# Questions for a helical binder on a GIY-YIG domain

The target is a GIY-YIG domain-containing protein from Paracoccaceae, possibly one domain of a longer chain. Everything said here about structure and binding is computed, not measured in a laboratory.

Target: MSNPKPDWMAYITWQNVHRYRDLVEDRSVLTNFNGFYAFGLDKHGLQKGRVLYIGECQRAGGFRSRFGDYLKADPTKPGTRHKGALFLQDFRLSNSDVVWVRFCNFETDKVTRRDLEAAMMQYYLPWFNTRDMNRDTPFDTV

The binder is a small helical protein of 84 residues.

Starting design: MKKIGELSPEDLKKEYLAKGFDGEIMEELMKELEDIPVDDFEEIREVFERIKKRIFEKYSDPKELKEQLKGLAELILDIIKEIQ

Predicted complex (target, then binder):
Amino acid sequence: MSNPKPDWMAYITWQNVHRYRDLVEDRSVLTNFNGFYAFGLDKHGLQKGRVLYIGECQRAGGFRSRFGDYLKADPTKPGTRHKGALFLQDFRLSNSDVVWVRFCNFETDKVTRRDLEAAMMQYYLPWFNTRDMNRDTPFDTV
Amino acid sequence: MKKIGELSPEDLKKEYLAKGFDGEIMEELMKELEDIPVDDFEEIREVFERIKKRIFEKYSDPKELKEQLKGLAELILDIIKEIQ
Repeated sequence: MSNPKPDWMAYITWQNVHRYRDLVEDRSVLTNFNGFYAFGLDKHGLQKGRVLYIGECQRAGGFRSRFGDYLKADPTKPGTRHKGALFLQDFRLSNSDVVWVRFCNFETDKVTRRDLEAAMMQYYLPWFNTRDMNRDTPFDTV
Repeated sequence: MKKIGELSPEDLKKEYLAKGFDGEIMEELMKELEDIPVDDFEEIREVFERIKKRIFEKYSDPKELKEQLKGLAELILDIIKEIQ
């Protein structure tokens, strides 16, 4: 018997789904809203074992501005802060047509955002995330 | 139950060594994976978490680090295909 979905999933609506390749070529389809985003191998939904990266966005330029970080990440420069971007940047050249990116508009306080991000990372076990994979969260992770 | 070691790891190993992936790390990866059932995603992911940390610890040069992380990302995708 499968486990029921965690209650927090009701708060997370994934939308604005695109191939990574399409976003590399044209970011104008992205909004300036904030919330969560996810890279995965499936167009329709997220599945444990097939999610590559989960991240959050909270800035004035929203998702459009945040996505630019993945296009310009440069590991040769000191202080590169987006280790997930290091994994995903080269996918632009070889794998961007099999990777799908989706966005969830979600505005709330910082603590709740970090707790939900941790829950999603622990539930989906994305392959490329490195920070906060084991951080305590009050939300269900199974 | 089929184990990762039964998926012809020698071919994959040769491919990634030819691409420049770190041979010592590849050996560590294959050794840690060989007895894990193909459907034990959580254990397989834990091996890759340790390998990621190993790469970050071993490579300080940014260009070398990026090349190893690219190889690891492609290897992960290949393994996902094999166990799906």

How does it sit? Two of its helices are modelled against the target. On helix 3, Phe41, Ile44, Arg45 and Phe48 all pack on the target's Trp127, while Glu42 forms a salt bridge with the target's Lys48. Lys52 packs on the target's Phe87 and Thr130 and hydrogen-bonds to the backbone of Trp127 and Asn129. On helix 4, Leu69, Ala73, Ile76 and Leu77 cover a greasy patch that includes the target's Phe87, Phe91 and Phe128.

Each variant below is compared with the incumbent, the best design so far. A variant predicted to bind better takes over that role; otherwise the incumbent stays.

## 1. Is the predicted effect of I4V/A73V on affinity positive, negative, or null?

Negative: the variant is predicted to bind worse, and the incumbent stays. Residue 4, in a loop, has no steady contact with the target as either isoleucine or valine. On helix 4, Ala73 packs on the target's Phe91 and Phe128, and Val73 adds Phe87. Elsewhere, though, Lys52 loses its hydrogen bond to the backbone of Trp127, Leu69 loses Leu86 and Lys70 loses Asp90. The bulkier Val73 may crowd its surroundings, but the two substitutions were not separated.

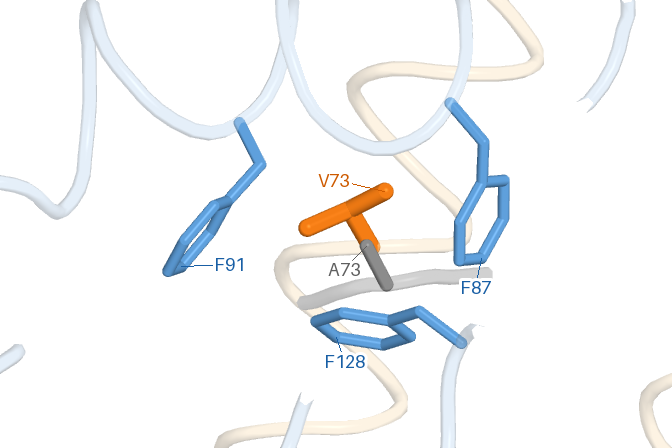
Close-up of A73V with the target's Phe87, Phe91 and Phe128; the old side chain is gray, the new one orange and the target's residues blue. Each close-up shows one of several predicted models, with close polar atoms joined by dashes; the discussion ignores those that don't recur across predictions.

## 2. Which direction does the predicted affinity for the target move with F41Y/E74L?

Nowhere; it stays about where it was, and the incumbent is kept. On helix 3, Phe41 packs on the target's Lys48, Gly49, Leu125 and Trp127; Tyr41 keeps only Gly49 and Trp127. On helix 4, Glu74 grazes Ser94 and Asn95, and Leu74 has no steady contact. Gln84 gains hydrogen bonds to Arg50 and to the backbone of Gly49, while Lys52 loses the one to the backbone of Trp127. Gains and losses may roughly cancel.

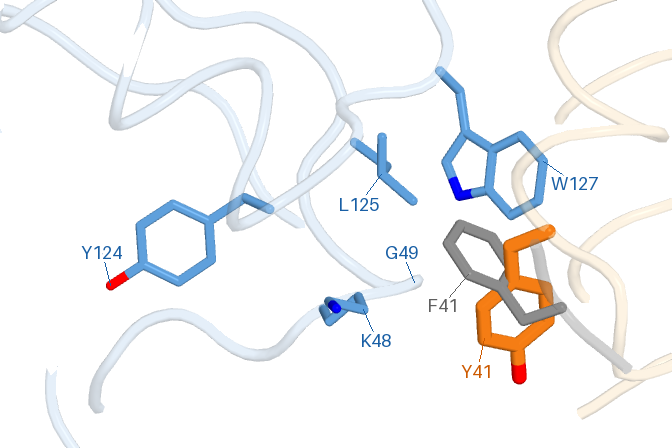
Close-up of F41Y with the target's Lys48, Gly49, Tyr124, Leu125 and Trp127.

## 3. Which direction does predicted binding move with F48Y/E74N?

Downward, and by a large margin, so the incumbent stays. Phe48, on helix 3, packs on the target's Trp127, while Glu74 makes only slight contact with Ser94 and Asn95. The model cannot place this variant reliably, so its new contacts cannot be read. Tyrosine's added hydroxyl may be unwelcome against Trp127, but this pair alone cannot show which substitution does the damage.

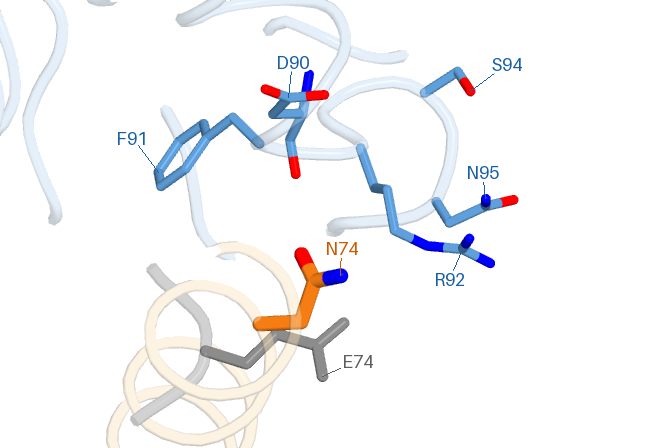
Close-up of E74N with the target's Asp90, Phe91, Arg92, Ser94 and Asn95.

## 4. Is the F41Y variant going to bind the target worse, by prediction?

No, better, and it becomes the new incumbent. Tyr41 again keeps Gly49 and Trp127 of the target and gives up Lys48 and Leu125. Nearby, Glu49 now packs on the target's Arg131 and hydrogen-bonds to its backbone, while Lys52 trades the backbone of Trp127 for that of Phe128. Ala73 loses Phe128, and Ile76 loses Trp127. Tyrosine probably suits this spot because it keeps an aromatic ring for Trp127 while tolerating polar surroundings. With E74L alongside, the same substitution brought no predicted gain, which hints that Leu74 has a cost.

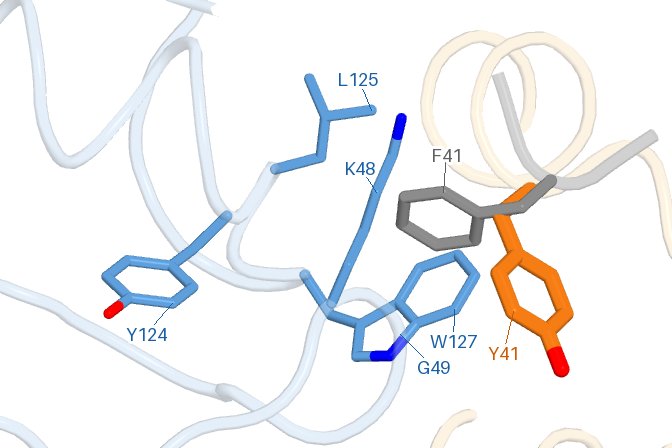
Close-up of F41Y with the target's Lys48, Gly49, Tyr124, Leu125 and Trp127.

## 5. Does the I44F variant still hold onto the target as well as before, in the model?

No, it is expected to hold on far less well, and the incumbent stays. Ile44 sits on helix 3 and packs on the target's Trp127. With Phe44 the model finds no dependable placement for the binder, so there is no new contact to compare. Both side chains are greasy, so size is the likelier problem: the larger phenylalanine may not fit in the space that isoleucine fills.

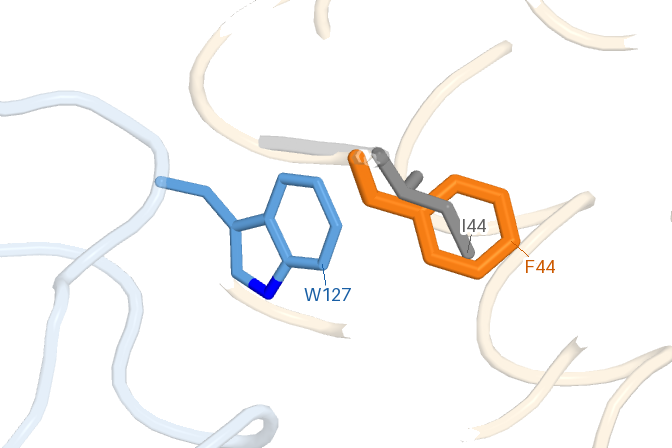
Close-up of I44F with the target's Trp127.

## 6. Will the target be bound less tightly after R45Y/L69I, according to the prediction?

No, more tightly, and this variant becomes the incumbent. On helix 3, Arg45 packs on the target's Leu125, Trp127 and Met133 and hydrogen-bonds to the backbone of Asn129, but its positive charge lies close to that of Arg131. Tyr45 keeps all three packing contacts and gives up the hydrogen bond. On helix 4, Ile69 keeps Phe87 and adds Leu86. Tyr41 also regains Lys48 and Leu125. Relief from the like charges may help, though the two substitutions share the credit.

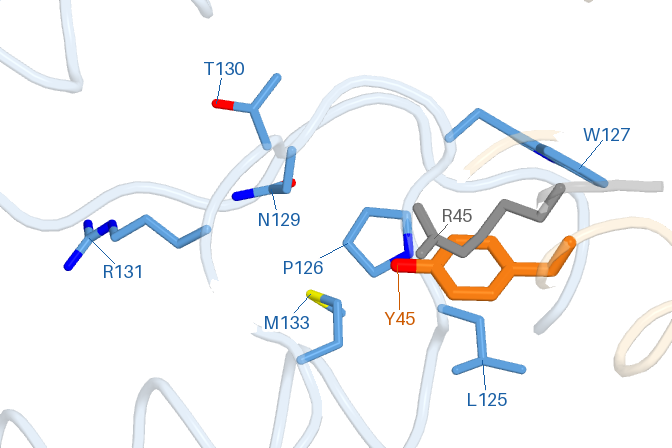
Close-up of R45Y with the target's Leu125, Pro126, Trp127, Asn129, Thr130, Arg131 and Met133.

## 7. Is the predicted effect of Y41K/E74G on affinity positive, negative, or null?

Negative, and strongly so; the incumbent stays. Tyr41 packs on the target's Lys48 and Leu125. Glu74 packs on Arg92, and its backbone hydrogen-bonds to that residue, though its side chain also lies near the like-charged Asp90. The variant has no trustworthy modelled position. Lys41 would bring a positive charge towards Lys48, a plausible penalty, but the contribution of Gly74 remains unknown.

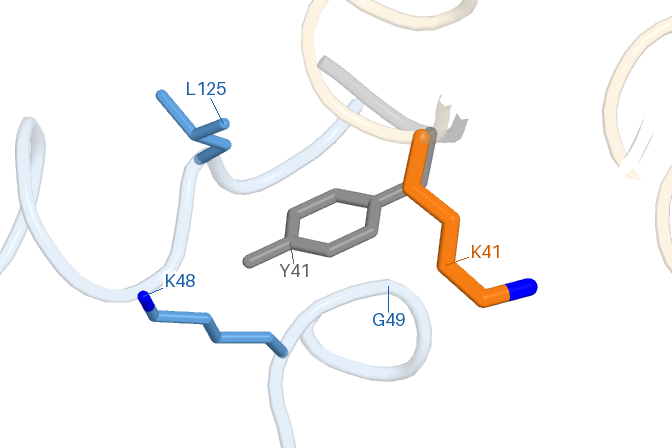
Close-up of Y41K, the variant laid onto the earlier design's pose, with the target's Lys48, Gly49 and Leu125.

## 8. Which direction does the predicted affinity for the target move with I44L/K66F?

Upward, and the variant becomes the incumbent. Leu44 packs on the target's Trp127 just as Ile44 did. On helix 4, Lys66 packs on Leu86 alone, whereas Phe66 covers Pro75, Leu86 and Gln89. Pro62 adds Lys77 and Pro78, and Ala73 adds Phe87. Against that, Tyr41 loses Leu125, Phe56 loses Phe87 and Ile80 loses Leu41. The broader greasy surface of Phe66 is a likely help, though Leu44 may contribute too.

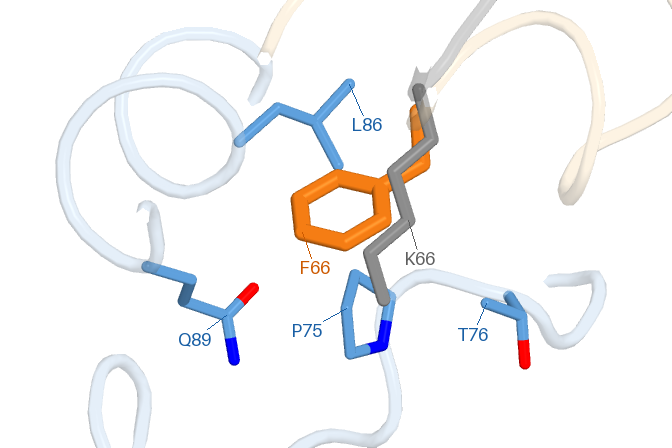
Close-up of K66F with the target's Pro75, Thr76, Leu86 and Gln89.

## 9. Which direction does predicted binding move with L44R?

Downward, so the incumbent stays. Leu44 packs on the target's Trp127, while Arg44 only skims it. Around it, Tyr41 loses its own packing on Trp127, and Glu42 loses its salt bridge with Lys48. Helix 4 finds some new contacts, with Ala73 reaching Phe91 and Leu77 reaching Leu41 and Phe91, but they do not make up the difference. A charged side chain is probably a poor replacement for a greasy one here.

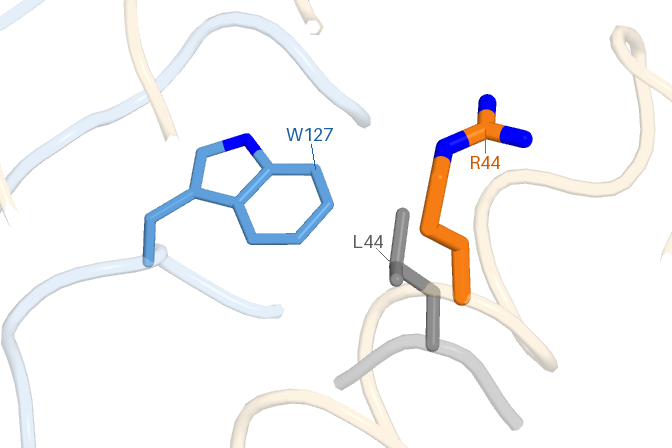
Close-up of L44R with the target's Trp127.

## 10. Is the K52F variant going to bind the target worse, by prediction?

Yes, worse, and the incumbent stays. Lys52, on helix 3, does two jobs: it packs on the target's Phe87 and Phe128 and hydrogen-bonds to the backbone of Trp127 and Asn129. Phe52 packs on Lys83 and Phe87 but makes neither hydrogen bond. Tyr45 picks up a hydrogen bond to the backbone of Asn129, while Ile76 loses Trp127 and Leu72 loses Phe87. The likely cost is lost polar contact, which a greasy ring cannot replace.

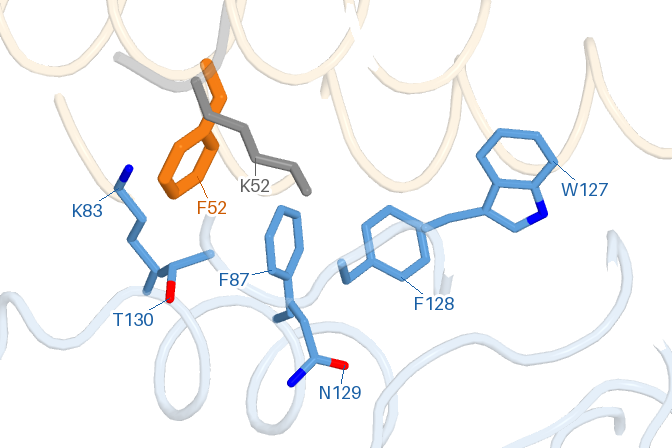
Close-up of K52F with the target's Lys83, Phe87, Trp127, Phe128, Asn129 and Thr130.

## 11. Does the E42K/I69V variant still hold onto the target as well as before, in the model?

No, it is predicted to hold on less well, and the incumbent stays. Glu42, on helix 3, packs on the target's Leu125 and forms a salt bridge with Lys48. Lys42 keeps the packing but loses the salt bridge. On helix 4, Val69 touches the same Leu86 and Phe87 as Ile69. Reversing the charge opposite Lys48 is the more likely cause, though the slightly smaller Val69 is not ruled out.

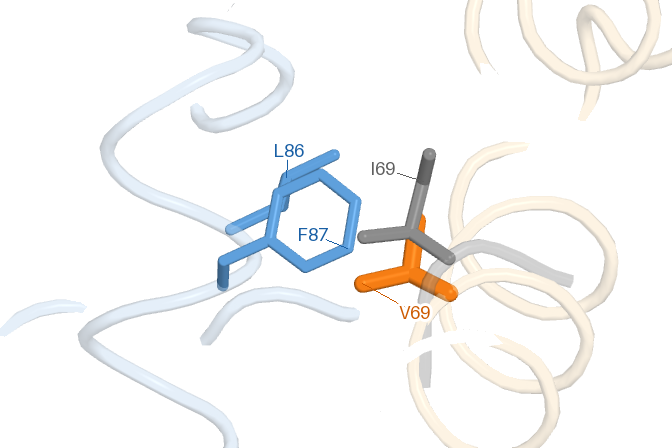
Close-up of I69V with the target's Leu86 and Phe87.

## 12. Will the target be bound less tightly after Y41L/Y45L, according to the prediction?

Yes, far less tightly, so the incumbent stays. Tyr41 packs on the target's Lys48, Gly49 and Trp127, and Tyr45 on Leu125, Pro126, Trp127 and Met133. Once both are leucine, the model no longer settles on a binding position. Leucine is greasy but has no aromatic ring to set against Trp127, which may matter. Whether one tyrosine counts for more than the other is not shown.

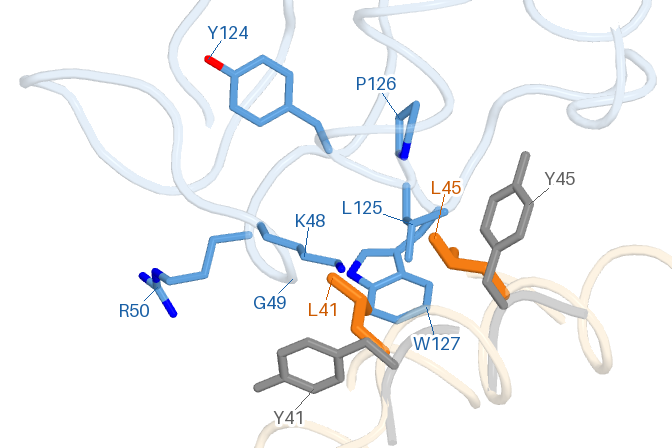
Close-up of Y45L and Y41L, the variant laid onto the earlier design's pose, with the target's Lys48, Gly49, Arg50, Tyr124, Leu125, Pro126 and Trp127.

## 13. Is the predicted effect of E49Y/K63M on affinity positive, negative, or null?

Negative, by a wide margin; the incumbent stays. Glu49, on helix 3, lightly touches the target's Asn129, Thr130 and Arg131, and Lys63, on helix 4, packs on Thr76. The variant's placement is too uncertain to yield contacts. Losing a negative charge near Arg131 could hurt, but such light contacts do not readily explain so large a drop, and the pair is not separated.

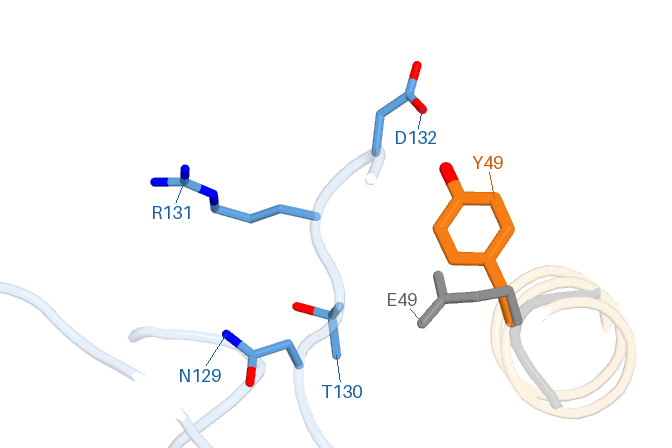
Close-up of E49Y, the variant laid onto the earlier design's pose, with the target's Asn129, Thr130, Arg131 and Asp132.

## 14. Which direction does the predicted affinity for the target move with L44Q/A73P?

Sharply downward, and the incumbent stays. Leu44 packs on the target's Trp127, while Gln44 has no steady contact. Ala73 packs on Phe87 and Phe128, but Pro73 lies against Gly49 and Leu125 because the whole binder is modelled in a different position. Proline fits poorly within a helix, so Pro73 may be what upsets the arrangement, though polar Gln44 could also contribute.

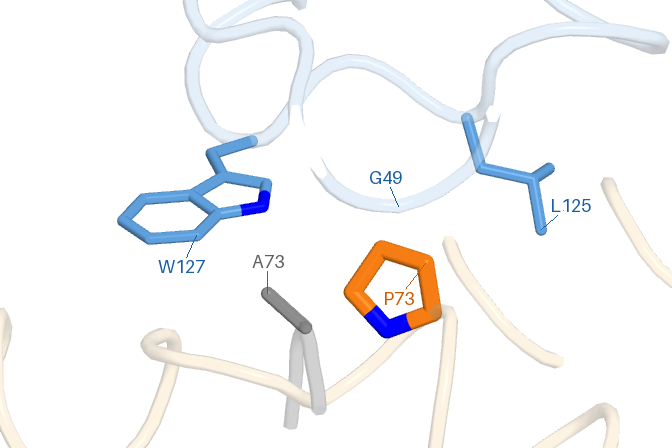
Close-up of A73P, the old binder laid onto the new pose, with the target's Gly49, Leu125 and Trp127.

## 15. Which direction does predicted binding move with F48Y?

Downward, and far, so the incumbent stays. This time the substitution stands alone, so the predicted loss belongs to it. Phe48 packs on the target's Trp127, and with Tyr48 the model again gives no reliable position. The two side chains differ by a single hydroxyl, so the added polarity is the natural suspect.

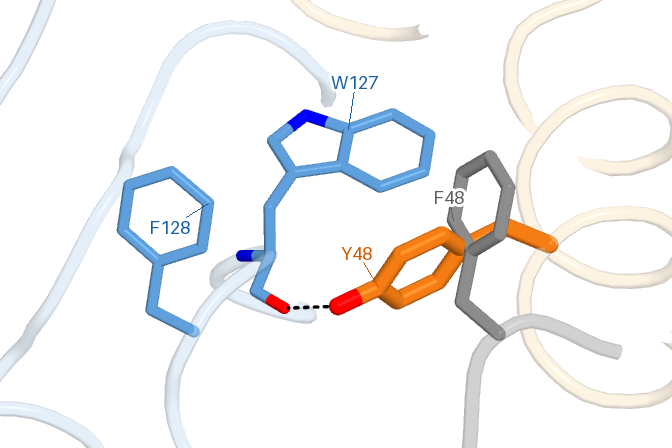
Close-up of F48Y with the target's Trp127 and Phe128.

## 16. Is the F56E variant going to bind the target worse, by prediction?

Yes, much worse, and the incumbent stays. Phe56, on helix 3, packs on the target's Lys83 and Leu86. Glu56 leaves the model without a dependable position. Its negative charge might seem suited to Lys83, but it cannot replace the greasy contact with Leu86, which is probably the larger loss.

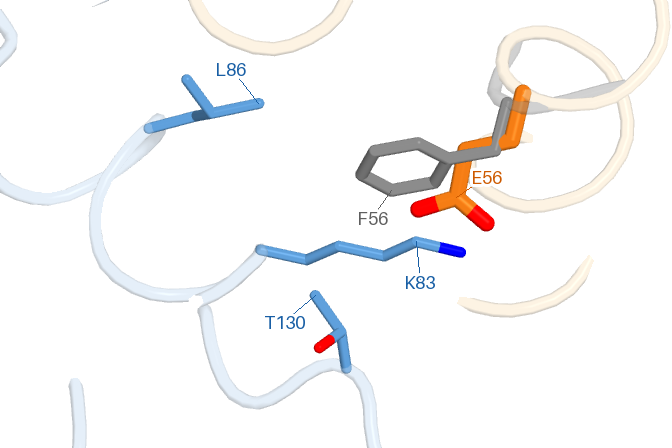
Close-up of F56E, the variant laid onto the earlier design's pose, with the target's Lys83, Leu86 and Thr130.

## Which design comes out best?

The best is the I44L/K66F variant, which also carries F41Y and R45Y/L69I. It is predicted to bind far better than the starting design, and its interface is modelled with confidence.

Final design: MKKIGELSPEDLKKEYLAKGFDGEIMEELMKELEDIPVDDYEELYEVFERIKKRIFEKYSDPKELFEQIKGLAELILDIIKEIQ

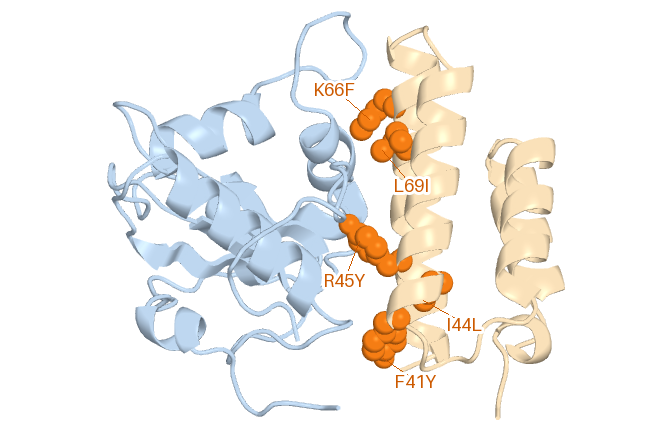
The whole final complex, with the target pale blue, the binder pale orange and the side chains that differ from the start shown as orange spheres.

## What does this target want from a binder?

The predictions favor a helix laid against Trp127 and a second helix covering the greasy patch around Leu86, Phe87 and Phe128.

On helix 3, position 41 favors tyrosine over phenylalanine; lysine and leucine fared badly there, though only alongside other substitutions. Position 44 wants a mid-sized greasy side chain: phenylalanine and arginine each lowered predicted binding on their own. Position 48 wants phenylalanine without a hydroxyl, and position 56 wants phenylalanine rather than a negative charge. Lys52 earns its place by combining packing with hydrogen bonds. Glu42 suits Lys48, and Tyr45 suits the surface around Trp127, but the evidence for both comes from paired substitutions.

On helix 4, phenylalanine at 66 and isoleucine at 69 belong to favored combinations, so their separate value is unproven. Small Ala73 looks best left alone, since valine and proline both appeared in weaker variants, again with partners. Position 74 remains uncertain for the same reason.

What to avoid, then, is polarity or charge in the greasy contacts with Trp127 and Leu86, excess bulk at position 44, and a positive charge facing Lys48.